Side-chain swaps in a nanobody against a Robiginitomaculum carrier domain

The target is a carrier domain-containing protein from Robiginitomaculum sp.

Target sequence: MNENAQKTDPLLADPVYQEIVMQIRPHAAKDVTITPQSVILSDLGMDSLAIMDFIFDLEDALDISIPMERIAEVQTLADLVTAVRKLQQEA

Starting nanobody, numbered sequentially along the chain: QVQLVESGGGLVQPRGSLRLSCAASGFTNAILQMSWYRQAPGKEREMVSTIISVNGRTNYSDSVKGRFTISRDNAKNTVYLHMNSLKPEDTAVYYCNAILLGGQPWGQGTQVTVSS

Predicted complex (target, then binder):
Amino acid sequence: MNENAQKTDPLLADPVYQEIVMQIRPHAAKDVTITPQSVILSDLGMDSLAIMDFIFDLEDALDISIPMERIAEVQTLADLVTAVRKLQQEA
Amino acid sequence: QVQLVESGGGLVQPRGSLRLSCAASGFTNAILQMSWYRQAPGKEREMVSTIISVNGRTNYSDSVKGRFTISRDNAKNTVYLHMNSLKPEDTAVYYCNAILLGGQPWGQGTQVTVSS
């Protein structure tokens, strides 16, 4: 896999992604690397309480409400960026 | 993965009561919400009730409010639907559903028949 492509992922500069990383960092395992391709359920050392607390924090920070059916479509942080942007466009 | 197994369906008289169970197994600590849906013959599947795993907050469709109660056994990842004051209109296959990140598994369903 091309390591330079991961370091130059345009999502790294995306304000929604940056907010997601800021909000998830306190809930994730201390030493885990967070990337747009991180699988939220398995890669970040989070149980369901931490995941829901993160989601609530993110909703509050972005002033949005994320329907549970949208959450069921999210596997990675990149997927979450897509879901958030759709919700912001609909607001 | 998460598997859901419903039980407790059956034949019941009008104004009777029934309790449905949905046992979750597998990676159950990732479950964010569990729900009951139902589908009557010739109709679309509809939400009956939901419960959020971390805080126990519940929601009900208008057609069942005051008659049905969803509850959860925190130790077993099992949800119940306590159905009271049953009507023939409640006749349907009842499905359990869970929401996880990246997944929305369904049970196979359990038949509830309220005789007229």

All structures and binding changes here are computer predictions, not laboratory measurements.

Q: Do the binder swaps A30T, I99L and G103P give the target a stronger predicted partner than the starting design, our first parent?

A: No, a far weaker one is predicted. In the parent, A30 in CDR1 rests on target L41, while in CDR3, I99 lies against target M68 and A72 and G103 makes a backbone hydrogen bond with A72. The variant has no reliable placement. Proline lacks a backbone NH and could disrupt that pairing, but no swap is tested alone.

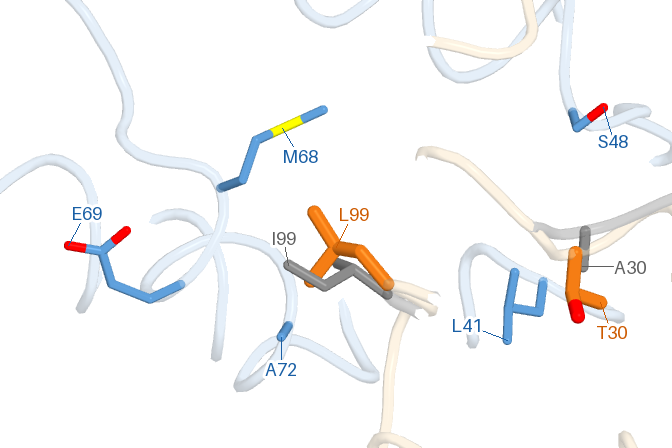
Binder I99L and A30T with target L41, S48, M68, E69 and A72; old side chains are gray, new ones orange and target residues blue. Throughout, dashed lines are the polar contacts of just the one model drawn; the text counts only contacts that most of the models share.

Q: How do A30W and L101Y alter the predicted interaction?

A: They diminish it. Binder L101, in CDR3, normally nestles among target I40, I51, I71 and V74. Tyrosine brings a polar hydroxyl to this oily patch, and tryptophan adds bulk where alanine met target L41. Either might interfere, though the variant's position is too uncertain to tell.

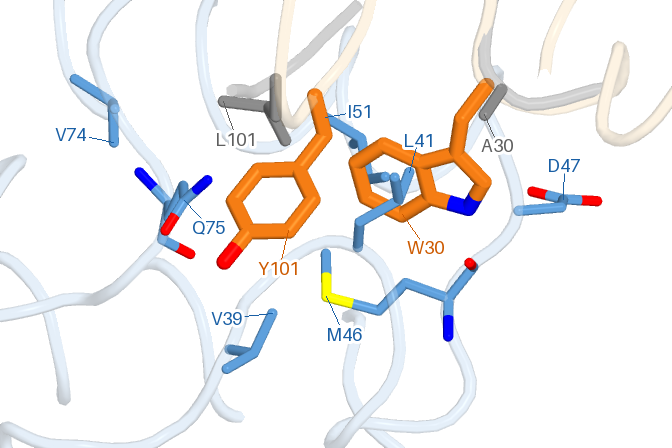
L101Y and A30W, laid onto the parent's pose, with target L41, D47, I51, V74 and neighbors.

Q: Where does the variant with A30G, S53T and G103T stand relative to the parent in predicted binding?

A: Ahead, and it becomes the parent. Binder G30 only grazes target L41 and S48, and T53 in CDR2 brushes S48, where serine had no steady contact. Binder T103 keeps the backbone bond to target A72, and neighboring G102 adds one to target I71 alongside those with A72 and V74. Fuller backbone pairing may explain the gain, but no single swap can take the credit.

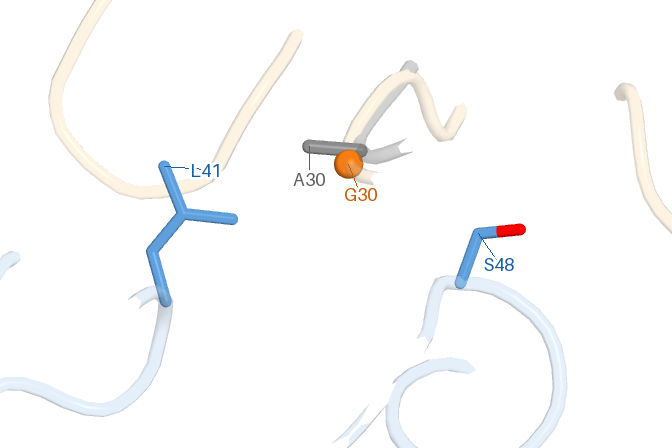
A30G beside target L41 and S48.

Q: Does L100W make a stronger partner in the model?

A: No, a far weaker one. Binder L100 in CDR3 leans on target L41, and with tryptophan there no dependable complex emerges. Both side chains are hydrophobic, so the likely problem is shape: a broad, rigid ring may not fit where leucine does.

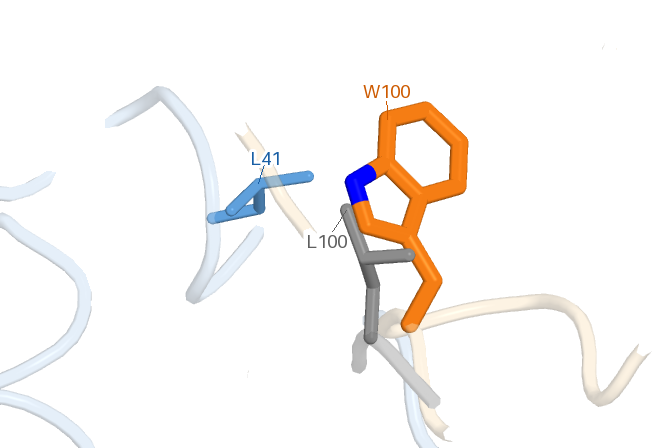
L100W beside target L41.

Q: What do N55W and L101Y do to the computed interaction?

A: They diminish it greatly, leaving the docking unresolved. Binder N55 in CDR2 only skims target F56 in the parent, whereas L101 sits among target I40, L41, I51, I71 and V74. Tyrosine at 101 has now featured in two losses, which casts suspicion on it, although each time a new tryptophan came along.

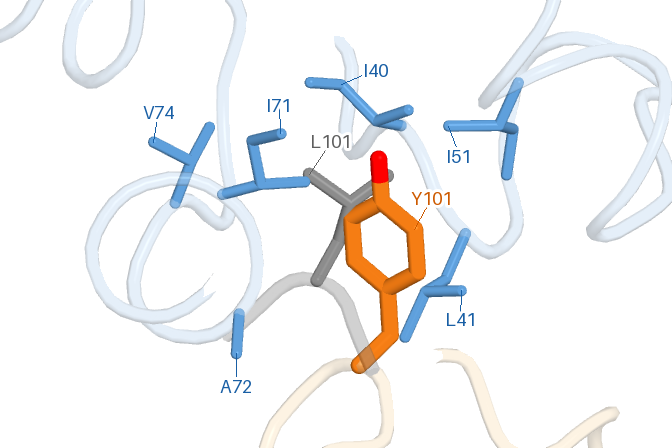
L101Y with target I40, L41, I51, I71, A72 and V74.

Q: Where does G102P place the binder against the parent in predicted binding?

A: Far behind. Binder G102 hydrogen-bonds to the backbone of target I71, A72 and V74, and the proline variant finds no convincing pose. Proline cannot donate a backbone hydrogen bond and restricts how the chain bends, so it probably breaks this pairing.

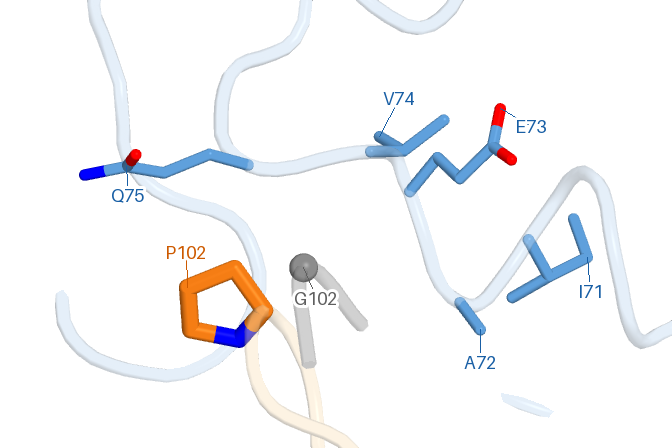
G102P beside the target stretch from I71 to Q75.

Q: Is the binder with Q33L and L100M expected to be a stronger partner?

A: No, a far weaker one. In the parent, Q33 in CDR1 lies against target M68, and L100 against target L41. Leucine and methionine look reasonable for such nonpolar neighbors, yet the model cannot place the variant with confidence. The contacts do not explain the loss.

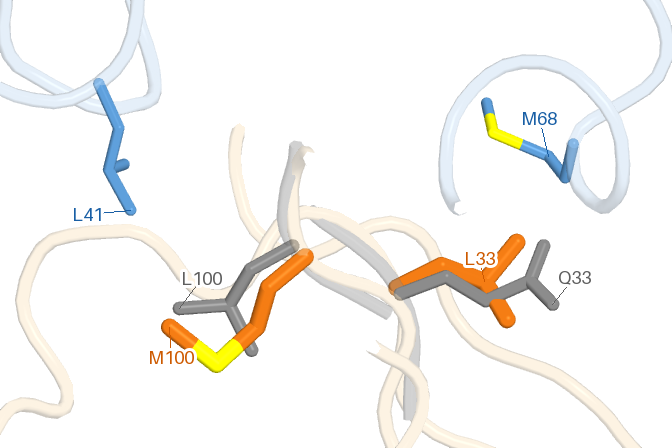
L100M and Q33L with target L41 and M68.

Q: How does F27E change the predicted interaction?

A: It leaves it essentially unaltered, and the parent stays. Binder F27 in CDR1 rests on target L41, while glutamate makes no steady contact. Elsewhere, binder Q104 settles against target A72. The ring seems dispensable, perhaps because CDR3 also covers target L41.

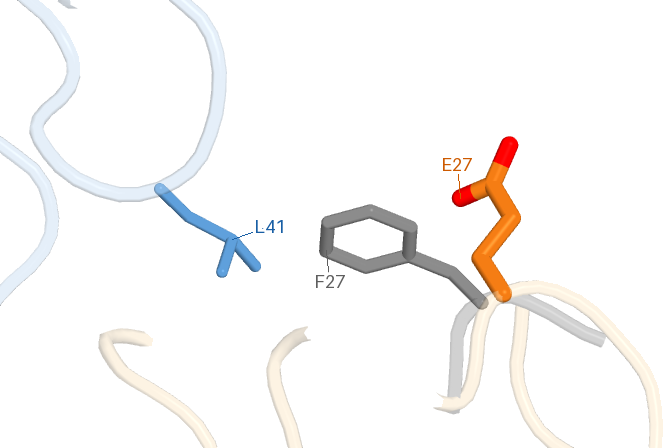
F27E beside target L41.

Q: Where do T103G and Q104Y leave the binder in predicted binding?

A: Far behind the parent, with no trustworthy pose. Binder T103 pairs with the backbone of target A72, which Q104 lightly touches. Glycine at 103 made the same bond in the starting design, so the bulky tyrosine is a suspect, but this step does not separate the two.

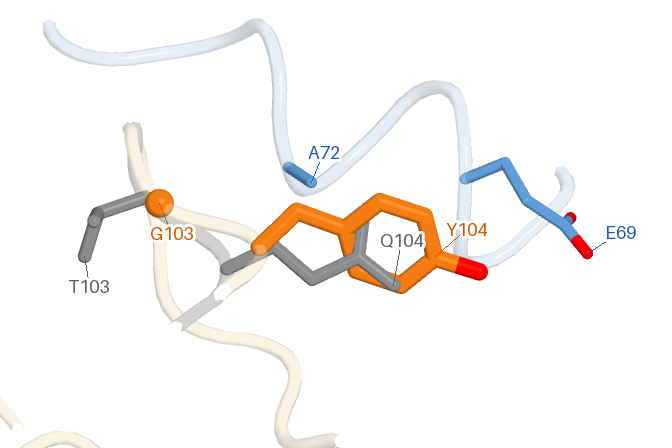
T103G and Q104Y with target E69 and A72.

Q: Do N29S and Q33L yield a stronger predicted partner?

A: No, a far weaker one, whose placement is uncertain. The parent's N29 in CDR1 hydrogen-bonds through its backbone to target S48, and Q33 meets target M68. Serine could in principle keep a backbone bond. Q33L recurs from an earlier loss, hinting that glutamine matters, though again it is not swapped alone.

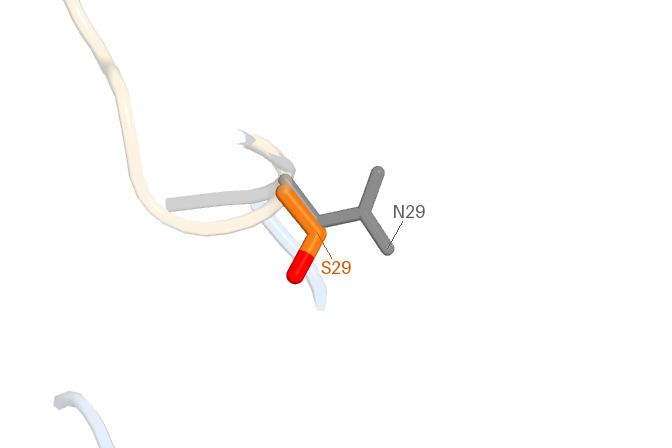
N29S, with no target residue close enough to be drawn.

Q: What effect do F27S, N55F and G102S have on the modelled interaction?

A: It is greatly diminished, and no clear binding pose remains. Binder F27 has already proved replaceable, and N55 hardly meets target F56. That points tentatively to G102, where even a small side chain might disturb the close backbone pairing with target I71, A72 and V74.

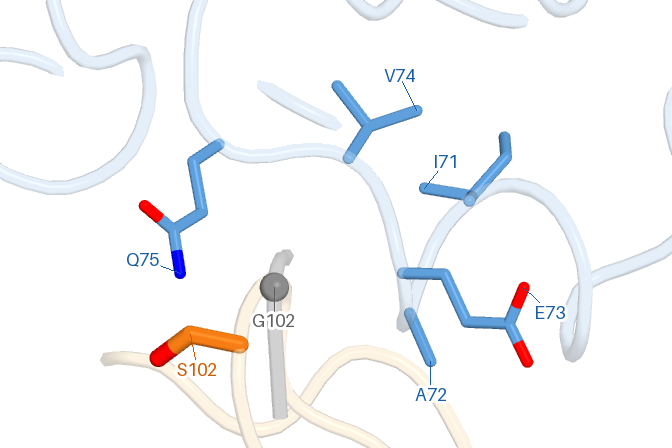
G102S beside target I71, A72, E73, V74 and Q75.

Q: Where does L32I stand against the parent in predicted binding?

A: Far behind. Binder L32 in CDR1 fits against S48, I51 and M52 on a target helix, and the isoleucine variant cannot be docked reliably. Isoleucine is the same size but branches nearer the backbone, which suggests that this site demands a particular shape as well as hydrophobicity.

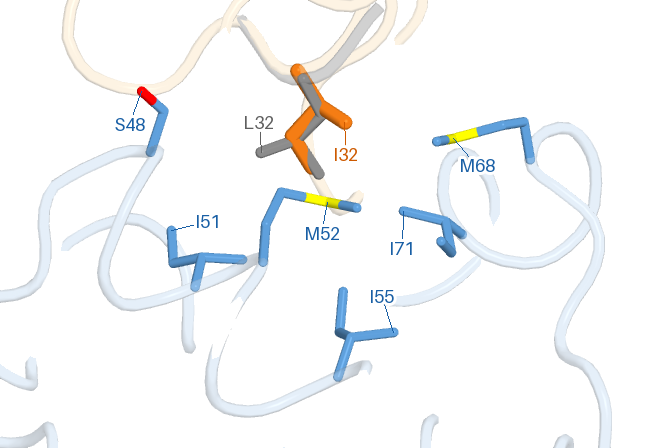
L32I with target S48, I51, M52, I55, M68 and I71.

Q: Would N29G with G102N be a stronger partner, as modelled?

A: No, a far weaker one, without a settled pose. Both binder positions make backbone hydrogen bonds in the parent, 29 with target S48 and 102 with target I71, A72 and V74. Glycine may loosen CDR1, and asparagine may crowd the CDR3 pairing; their shares of the loss are unknown.

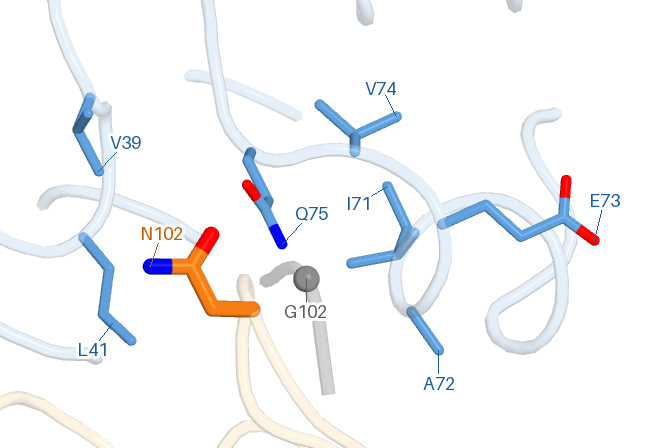
G102N, laid onto the parent's pose, with target V39, L41 and I71 through Q75.

Q: How do F27L and L101I alter the computed interaction?

A: They enhance it, and both pass into the new parent. Binder L27 gives up phenylalanine's contact with target L41, while I101 keeps leucine's neighbors, target I40, L41, I51, I71 and V74. Binder L32 now also reaches target M68, and the G102 backbone gains a hydrogen bond to target Q75. Isoleucine may seat the loop better, but the swaps are not tested apart.

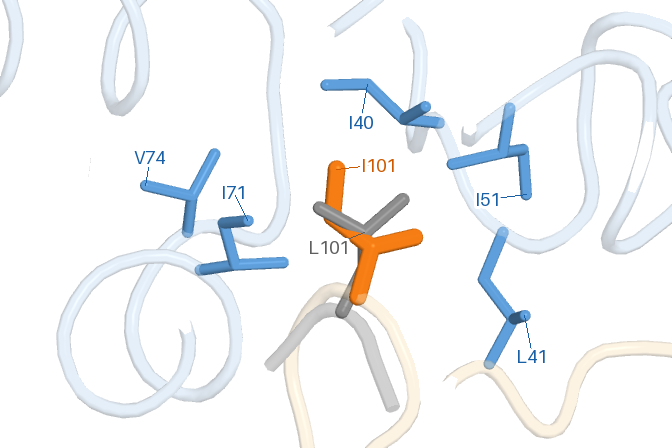
L101I among target I40, L41, I51, I71 and V74.

Q: Where does the variant with I31L and V54S fall in predicted binding?

A: Far behind the parent. Binder I31 in CDR1 only brushes target S48, but V54 in CDR2 covers target L49 and M52. Small, polar serine would cover these greasy side chains poorly. That is a plausible cause, though the variant gives no firm pose and I31L may contribute.

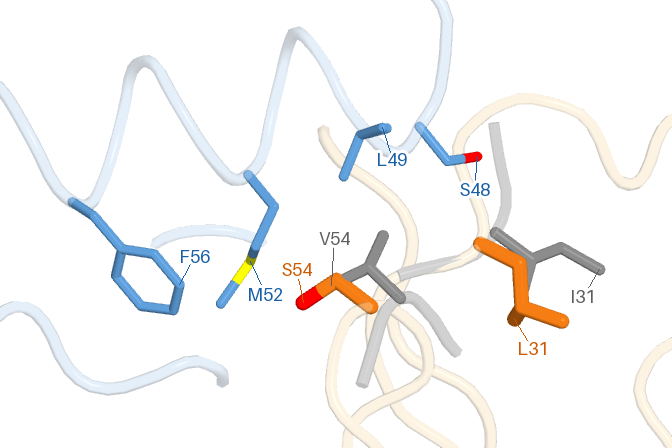
V54S and I31L with target S48, L49, M52 and F56.

Q: Does I99V give the target a stronger predicted partner?

A: No, a weaker one. Binder I99 presses against target M68 and A72, whereas valine, one carbon shorter, scarcely reaches them. Isoleucine's extra length appears to supply useful nonpolar contact.

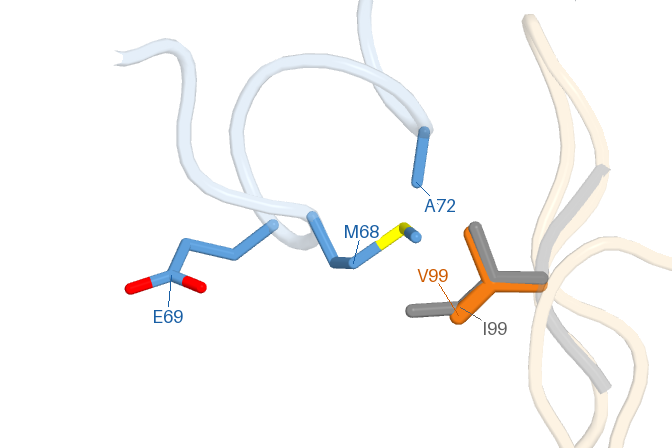
I99V with target M68, E69 and A72.

Q: What does L32F do to the predicted interaction?

A: It diminishes it greatly. Binder L32 contacts target S48, I51, M52 and M68; phenylalanine keeps the last two but trades the others for I55, F56 and I71. Binder N29 loses its hydrogen bonds to target S48 and lies against L49 instead, binder V54 leaves target L49, and binder I101 picks up target I55. The ring seems to shift the whole binder, and the new contacts do not repay the lost ones.

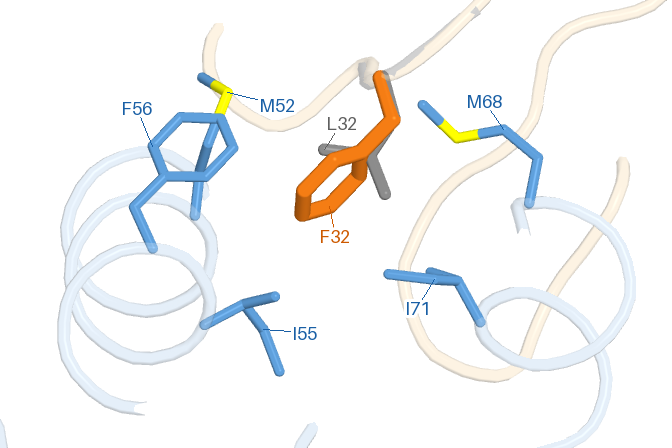
L32F, with the parent laid onto the new pose, beside target M52, I55, F56, M68 and I71.

Q: Where do N29Y, L32S and Q104W put the binder in predicted binding?

A: Far behind the parent, with its position undetermined. Serine removes most of the hydrophobic side chain at binder position 32, already sensitive to swaps. Large rings also replace binder N29, which bonds to target S48, and Q104, which rests on target A72. Any of these could contribute.

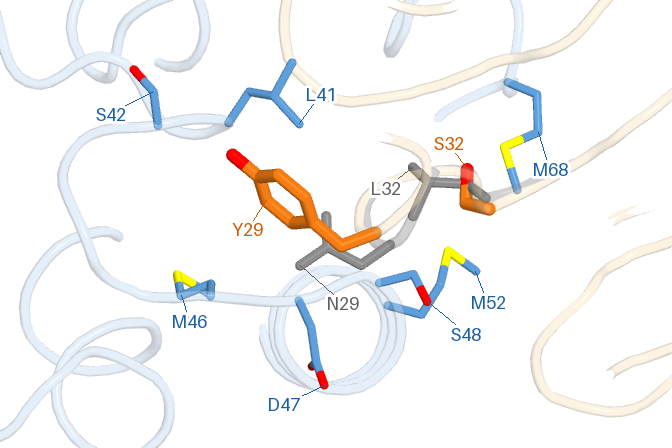
L32S and N29Y, laid onto the parent's pose, with target L41, D47, S48, M52, M68 and neighbors.

Q: Is I101F predicted to make a stronger partner than the parent?

A: Yes, a stronger one, and the swap is kept. Binder F101 retains target I40, I51, I71 and V74 and exchanges L41 for I55, while G102 loses its bond to target Q75. The larger nonpolar ring probably fills the patch more fully. Since a ring fits here, the earlier tyrosine losses may reflect the hydroxyl, the accompanying swaps or the different parents.

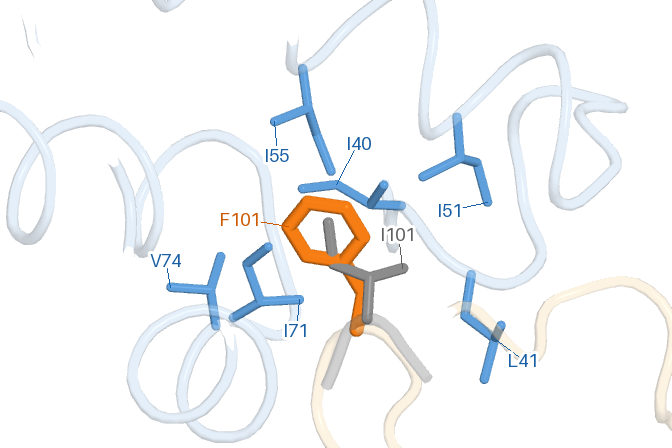
I101F among target I40, L41, I51, I55, I71 and V74.

The best design overall carries F27L, A30G, S53T, L101F and G103T. It has a confidently modelled interface and is predicted to bind far better than the start.

Final sequence: QVQLVESGGGLVQPRGSLRLSCAASGLTNGILQMSWYRQAPGKEREMVSTIITVNGRTNYSDSVKGRFTISRDNAKNTVYLHMNSLKPEDTAVYYCNAILFGTQPWGQGTQVTVSS

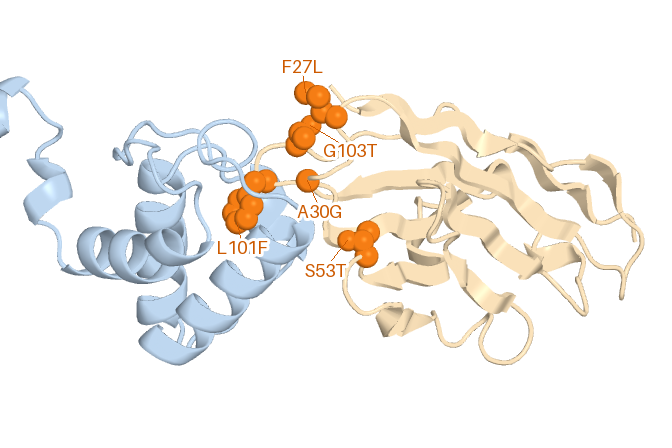
The whole final complex, with the target pale blue, the binder pale orange and side chains that differ from the start as orange spheres.

For this target, the predictions favor closely fitted hydrophobic side chains supported by backbone hydrogen bonds. Binder position 101 does best with phenylalanine, among target I40, I51, I55, I71 and V74. Beside it, G102 and T103 pair with the target backbone at I71, V74 and A72. The favored supporting residues are leucine at 32 against target S48, I51, M52 and M68, isoleucine at 99 against target M68, and leucine at 100 against target L41. Binder N29, Q33 and V54, which meet target S48, M68 and the L49/M52 pair respectively, are worth keeping, though they were only changed in combination. Binder position 27 is more forgiving.

The predictions argue against proline at binder position 102, and less directly against any side chain there. They also disfavor isoleucine or phenylalanine at 32, shortening 99 to valine and enlarging 100 to tryptophan. Tyrosine at 101 remains suspect. Extra bulk is favored only where the target appears to have room for it without displacing the binder's backbone.